# A nanobody against a helix-and-loop surface of xylose isomerase

The nanobody covered a patch of bacterial xylose isomerase formed by three helical segments and the loops that follow them, where charged side chains lie among exposed hydrophobic ones. Every structure and binding outcome described here was computed, and none was measured.

Target sequence: MHYPPIPDPLKIAEMNAKLGKHDLSISAHGVQSFTKDHQKNKAFFEFAKKAGIRNISANPENDSFESLNRLVAEYDIRIAIHNHGPGALYDAPLDALKAVAGFDKRIGFCADLGHYIRSGVDPVEVIYQLADRLYGVHLKDFAEQKKKTEGVIIGRGHLDVEGVFKALKKIGFPADGALSLEYEENPKDPMEDIRTCLNVAAEAAQRAARS

Starting nanobody: EVQLVESGGGLVQPGGSLRLSCAASGFDFDIRNMYWVRQAPGKGLEWVATILAKGGPTDYVDSVKGRFTISRDNAKKSLYLQMNSLRAEDTAVYYCARYDYYSSGSNSGYLEGLYRGQGTLVTVSS

Numbering runs sequentially along each chain and follows no antibody scheme. At the start, the binder's CDR1 met target Y128, Q129, D132 and K170. CDR2 lay on the helices carrying target L94, K98 and Q129, while CDR3 reached target G102, K105, I171 and P174. Each step mutated the template, the best design up to that point, and was compared with it.

## CDR2 and its neighbours on the helices

With L52→N/D100→Y installed, the nanobody was predicted to be a far inferior binder. In the template, binder L52 rested against target P93, L94 and Q129, and the backbone of binder D100 hydrogen-bonded to target K105. The variant could not be placed reliably. A polar asparagine probably suited the proline and leucine surface poorly, though the two mutations were not separated.

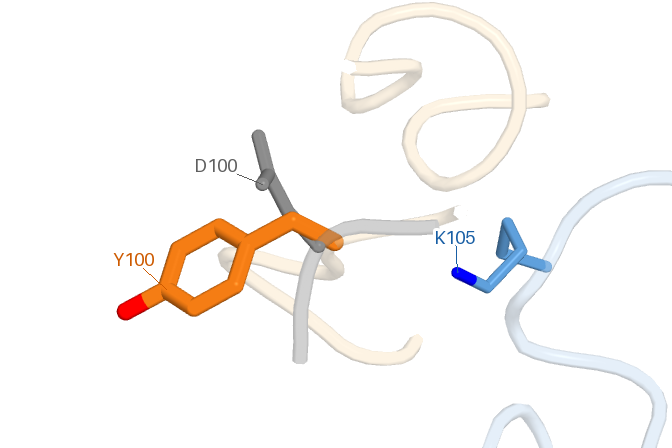
D100→Y near target K105, with the variant laid onto the template's pose, the old side chain in gray, the new in orange and the target in blue. Throughout, dashed lines are the polar contacts of just the one model drawn; some don't hold up in repeat predictions, and the text doesn't count them.

Put simply, N33→Y/T58→I made the modelled binder stick far less tightly. Binder N33 had hydrogen-bonded to target D132 and the backbone of target Q129, whereas binder T58 only grazed target L94. No dependable complex emerged. Replacing a small hydrogen-bonding side chain with a bulky ring seemed the likelier cause.

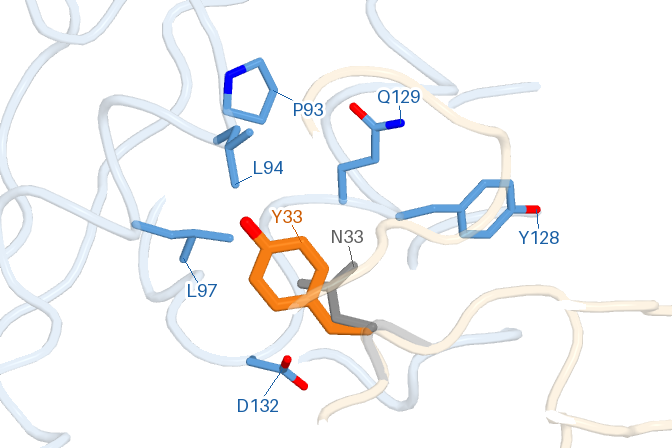
N33→Y laid onto the template's pose, with target L94, Y128, Q129 and D132 among the residues drawn.

Applied to the template, L52→I/A53→W was predicted to be highly detrimental to binding. Next to binder L52, A53 had touched target Y128 and hydrogen-bonded through its backbone to target Q129. The variant had no trustworthy pose, perhaps because reshaping two adjacent side chains spoiled a close fit against the helices.

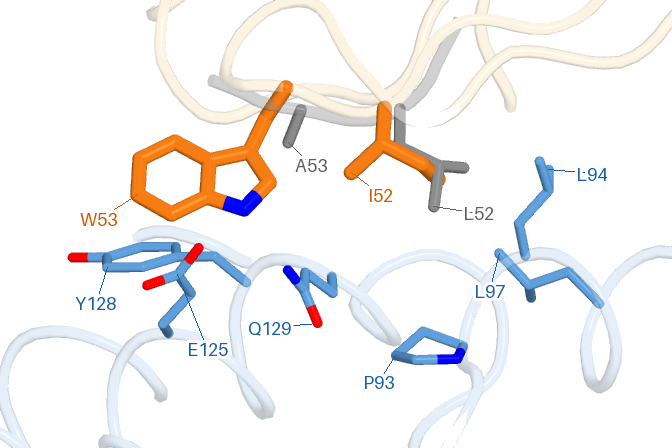
L52→I/A53→W with target P93, L94, L97, E125, Y128 and Q129.

Checked in silico, A53→W/D59→E looked like a major downgrade. Binder D59 had lain against target L94 and formed a salt bridge with target K98. Glutamate kept the charge and added one methylene, a modest change beside the tryptophan, but the pose was too uncertain to show whether the bridge survived.

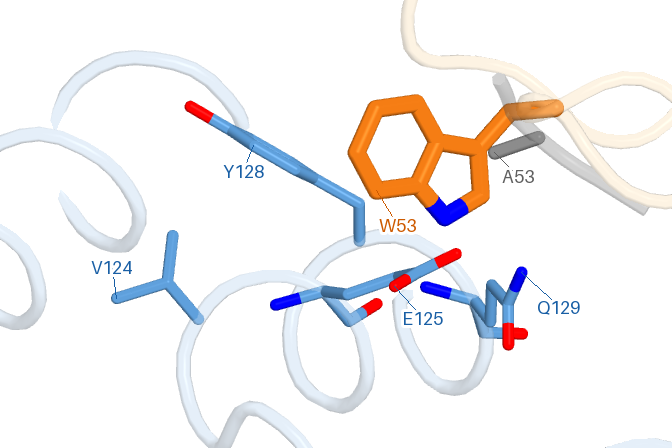
A53→W laid onto the template's pose, beside target V124, E125, Y128 and Q129.

Basically, P57→Y/Y102→Q pushed predicted binding sharply downward. Binder P57 had contacted target L94, and binder Y102 had leaned on target P174. One mutation removed a rigid residue from CDR2, and the other removed an aromatic ring, a good partner for proline. Without a reliable pose, either could have been responsible.

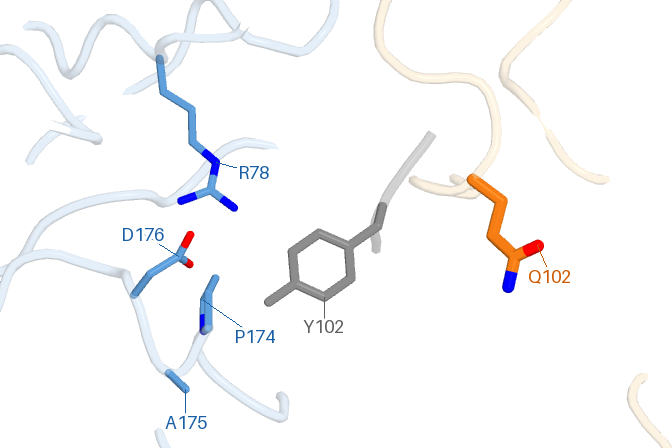
Y102→Q laid onto the template's pose, near target R78, P174, A175 and D176.

With only L52→I installed, the binder came out far inferior in the prediction and found no settled position. Isoleucine matches leucine in size and is similarly hydrophobic, but branches closer to the backbone. The surface of target P93, L94 and Q129 therefore appeared to need leucine's shape, which also fitted both earlier losses involving this position.

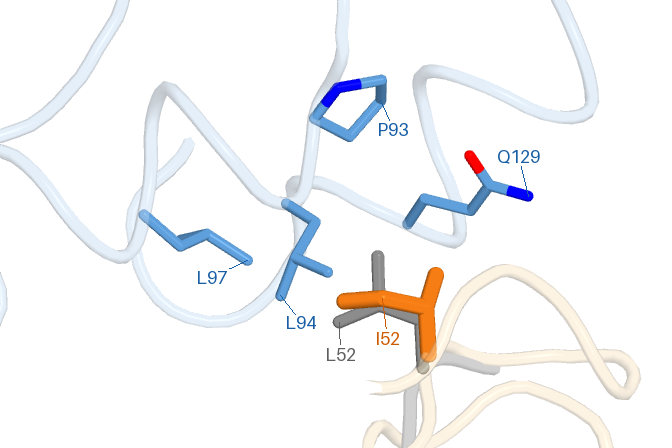
L52→I with target P93, L94, L97 and Q129.

## Around target Y128 and D132

In simple terms, Y35→R was expected to make the binder stick less tightly. Binder Y35 had hydrogen-bonded to target D132. Arginine could in principle pair with that carboxylate, but no convincing pose supported such a bridge, and the contacts left the loss unexplained.

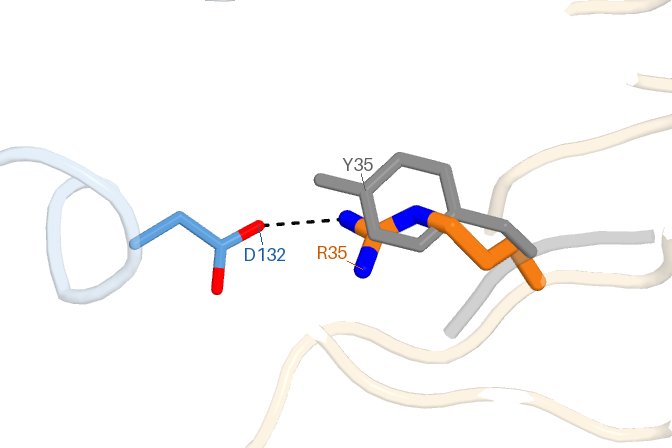
Y35→R beside target D132.

Applied alone, A53→W was predicted to be severely detrimental, and the binding mode became uncertain. The alanine's backbone bond to target Q129 had held it close to the helix, probably leaving no room for an indole. This mutation was damaging enough to account for either earlier pair containing it, so D59→E could not be judged.

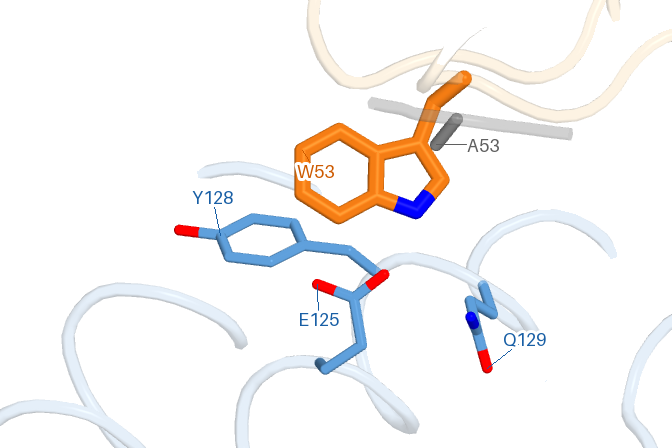
A53→W with target E125, Y128 and Q129.

Checked computationally, I31→Y/A53→I looked like a steep downgrade. Binder I31 had sat against target Y128 and K170, and the variant gave no credible pose for comparison. Crowding at binder position 53 would fit both isoleucine and tryptophan, although this pair did not isolate it. The starting design remained the template.

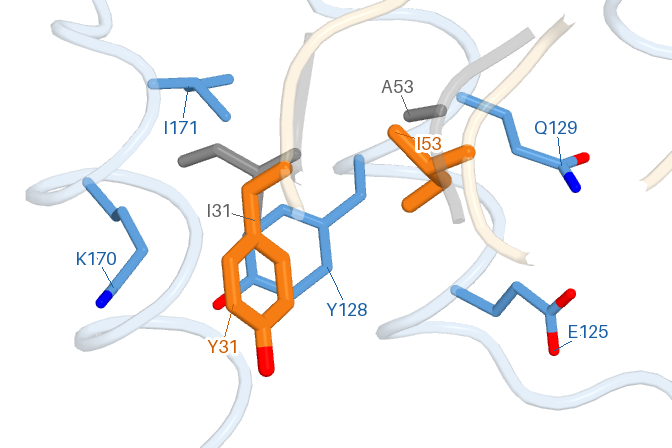
I31→Y/A53→I with target E125, Y128, Q129, K170 and I171.

## CDR3 and the target loops

In essence, N107→S/Y110→F pushed computed binding downward. Binder N107 had only brushed target K105 and R106, while binder Y110 lay over target A101 and G102. The mutations shortened a polar side chain and removed a hydroxyl. The resulting pose was unreliable, so neither could be singled out.

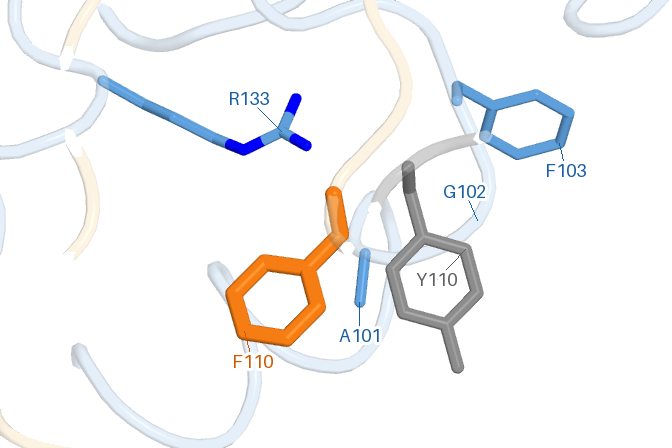
Y110→F laid onto the template's pose, near target A101, G102, F103 and R133.

With S103→G installed, the nanobody was modelled as an inferior binder with no well-defined pose. Binder S103 had made no consistent contact with the target, so the contacts offered no explanation. Glycine may have made CDR3 more flexible.

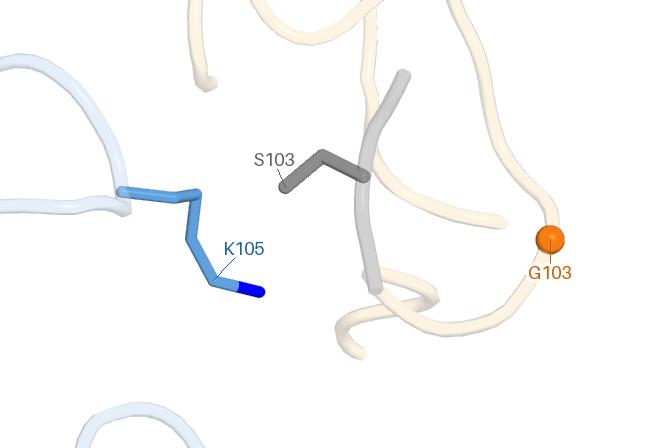
S103→G laid onto the template's pose, near target K105.

Put simply, Y101→W made the binder stick more tightly in the prediction. The tyrosine had rested on target I171 alone. Tryptophan kept that contact, extended over target A131 and D132, and hydrogen-bonded to D132. Its larger ring system, which carries an NH donor, apparently suited a site that was part hydrophobic and part acidic. This variant became the template.

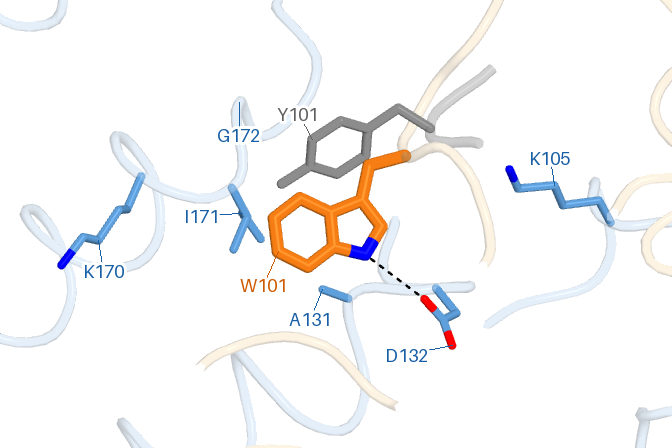
Y101→W with target K105, A131, D132, K170, I171 and G172.

Applied to the new template, I31→Y/Y99→E was predicted to be beneficial for binding. Binder Y31 lay against target Y128 and K170, as isoleucine had. Binder E99 still touched target D132, now as a like charge, and gained a salt bridge with target K105.

Elsewhere, binder W101 reached target Y128 and K170, and the backbone of binder Y102 bonded to target D132. Binder N33 and Y35 lost their hydrogen bonds to that aspartate, and binder K54 left target Y128. Closer seating of CDR3 may have outweighed these losses, but neither mutation could be credited alone. Both were carried forward.

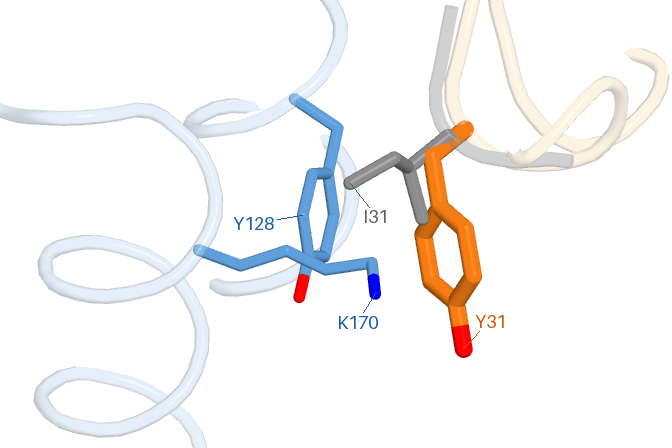
I31→Y beside target Y128 and K170.

## The edge at target G102 to R106

Checked in silico, D100→K looked like a large downgrade. The backbone bond from binder D100 to target K105 disappeared, and the new lysine scarcely reached target K105 or D132. Binder S103 and S108 also lost hold of target K105, and binder Y102 lost its packing against target L134. Swapping an acid for a base near a target lysine plausibly disturbed the surrounding loop.

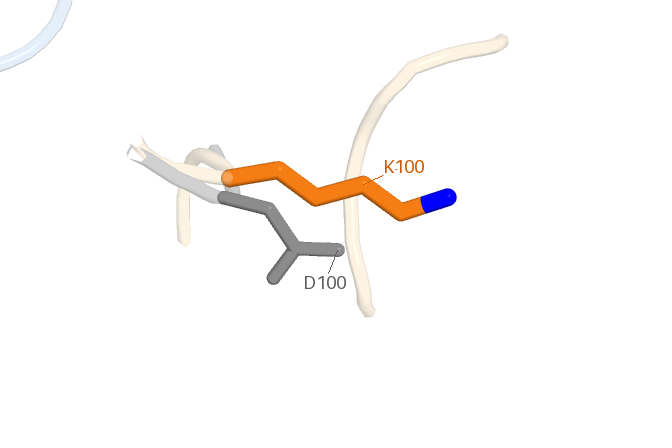
D100→K, with no target residue close enough to be drawn.

Basically, T58→A/Y110→G pushed predicted binding upward. Binder position 58 only skimmed target L94 before and after, and removing the ring at binder position 110 left it little contact with target G102. Binder N107, however, gained a backbone-to-backbone hydrogen bond with target K105 and settled against target R106.

In exchange, binder D100 and S103 lost their bonds to target K105, and binder A53 drew away from target Y128. Glycine may have let CDR3 approach the target's main chain, though its effect was not isolated. Both mutations entered the template.

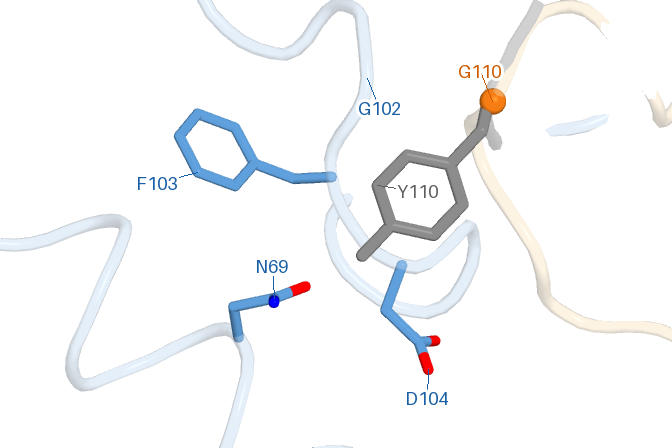
Y110→G with target N69, G102, F103 and D104.

With N107→E/G109→Q installed, the design was predicted to be a much poorer binder. Binder N107 and G109 had paired their backbones with those of target K105 and G102, respectively, and both bonds vanished. Binder E107 made no lasting contact despite the basic target residues nearby, and binder Q109 merely grazed target N69 and G102 to D104. This edge seemed to depend on a close backbone approach that longer side chains hindered.

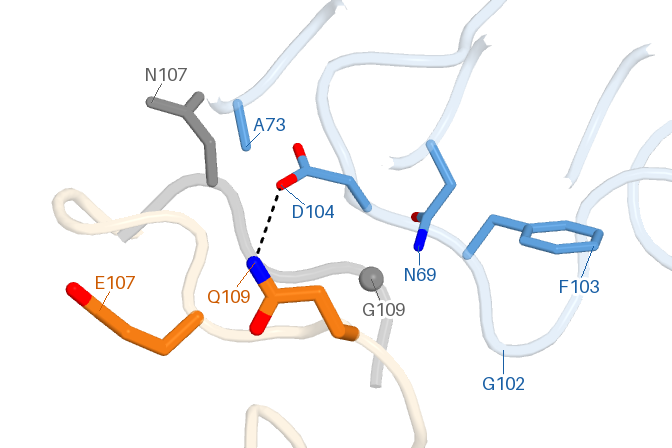
N107→E/G109→Q with the old binder laid onto the new pose, near target N69, A73, G102, F103 and D104.

## Between target Y128 and P174

Put plainly, Y31→V/W101→R made the modelled binder stick less tightly. Binder V31 kept the contacts with target Y128 and K170. Binder R101 still touched target D132 and hydrogen-bonded to the backbones of target A131 and L134, but gave up tryptophan's packing against target Y128, A131, K170 and I171.

Binder Y102 also lost its bonds to target D132 and L134. A new salt bridge from binder R32 to target D132 did not compensate, nor did the return of binder A53 and K54 to target Y128. The contacts suggested the missing indole as the larger cost, without proving it.

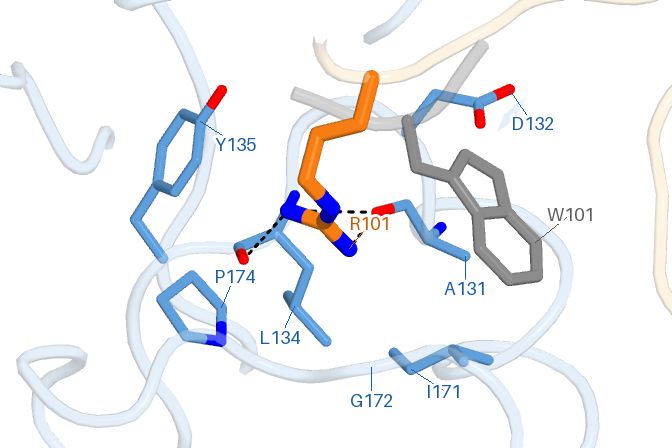
W101→R with the old binder laid onto the new pose, near target residues including A131, D132, L134 and I171.

Applied to the same template, E99→D/Y102→G was predicted to be strongly detrimental to binding. Binder Y102 had spread across target D132, Y135 and I171 to P174, with hydrogen bonds to target D132 and L134. Glycine kept none of this. Binder E99 had by then no salt bridge, and D99, still close to the like charge of target D132, gained one with target R133 and a bond to the backbone of target G102.

The pose shifted, bringing binder R32, W47 and T50 to target D132, K98 and L94, respectively. Binder N33 lost its packing and A53 its hydrogen bond at target Q129, and binder W101 left target Y128. Removing an aromatic anchor probably let the nanobody slide, although the aspartate may have contributed. Neither mutation was kept.

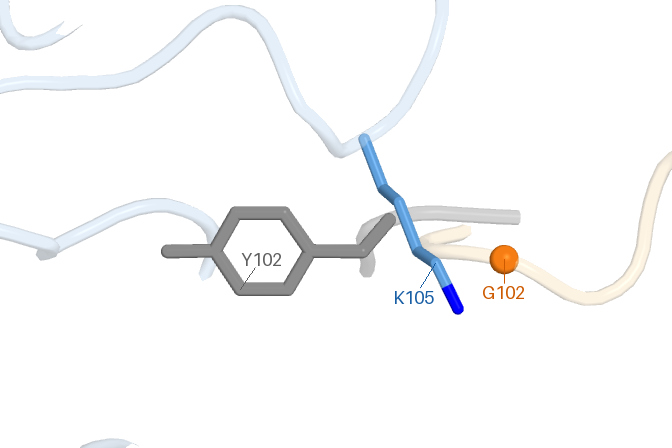
Y102→G with the old binder laid onto the new pose, near target K105.

## The whole interface

The best design carried I31→Y/T58→A/Y99→E/Y101→W/Y110→G. It was predicted to bind far better than the start, and its interface was modelled with confidence.

Final nanobody: EVQLVESGGGLVQPGGSLRLSCAASGFDFDYRNMYWVRQAPGKGLEWVATILAKGGPADYVDSVKGRFTISRDNAKKSLYLQMNSLRAEDTAVYYCAREDWYSSGSNSGGLEGLYRGQGTLVTVSS

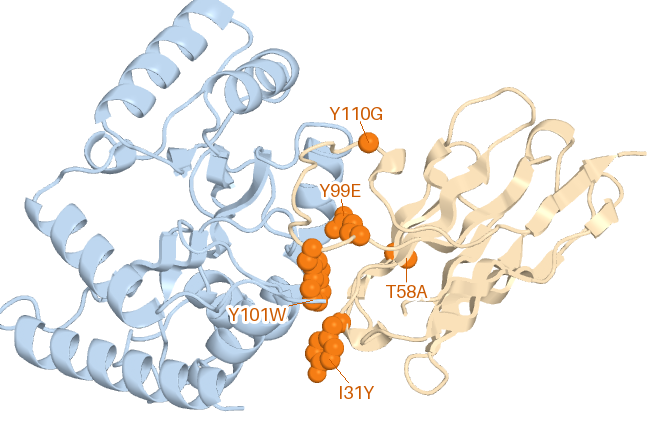
The final complex, with the target in pale blue, the binder in pale orange and the side chains that differ from the start as orange spheres.

On the helices, the predictions favored leucine at binder position 52 against target P93, L94 and Q129, and a small alanine at 53. Binder N33 bonded to the backbone of target Q129, while tyrosine was accommodated at binder position 31 against target Y128 and K170. Binder D28 and D59 supplied salt bridges to target K170 and K98, though neither was tested alone.

In CDR3, the predictions favored broad aromatic side chains able to donate a hydrogen bond, with tryptophan at 101 and tyrosine at 102 covering the surface between target D132 and P174. The preferred loop also had N107, G109 and G110, and met target G102 and K105 backbone to backbone.

They disfavored isoleucine at binder position 52, bulk at 53, arginine at 35, lysine at 100 and glycine at 103. Paired mutations also argued against removing the rings at 101 and 102 or lengthening the side chains at 107 and 109. New salt bridges did not restore predicted binding where the aromatic packing was lost.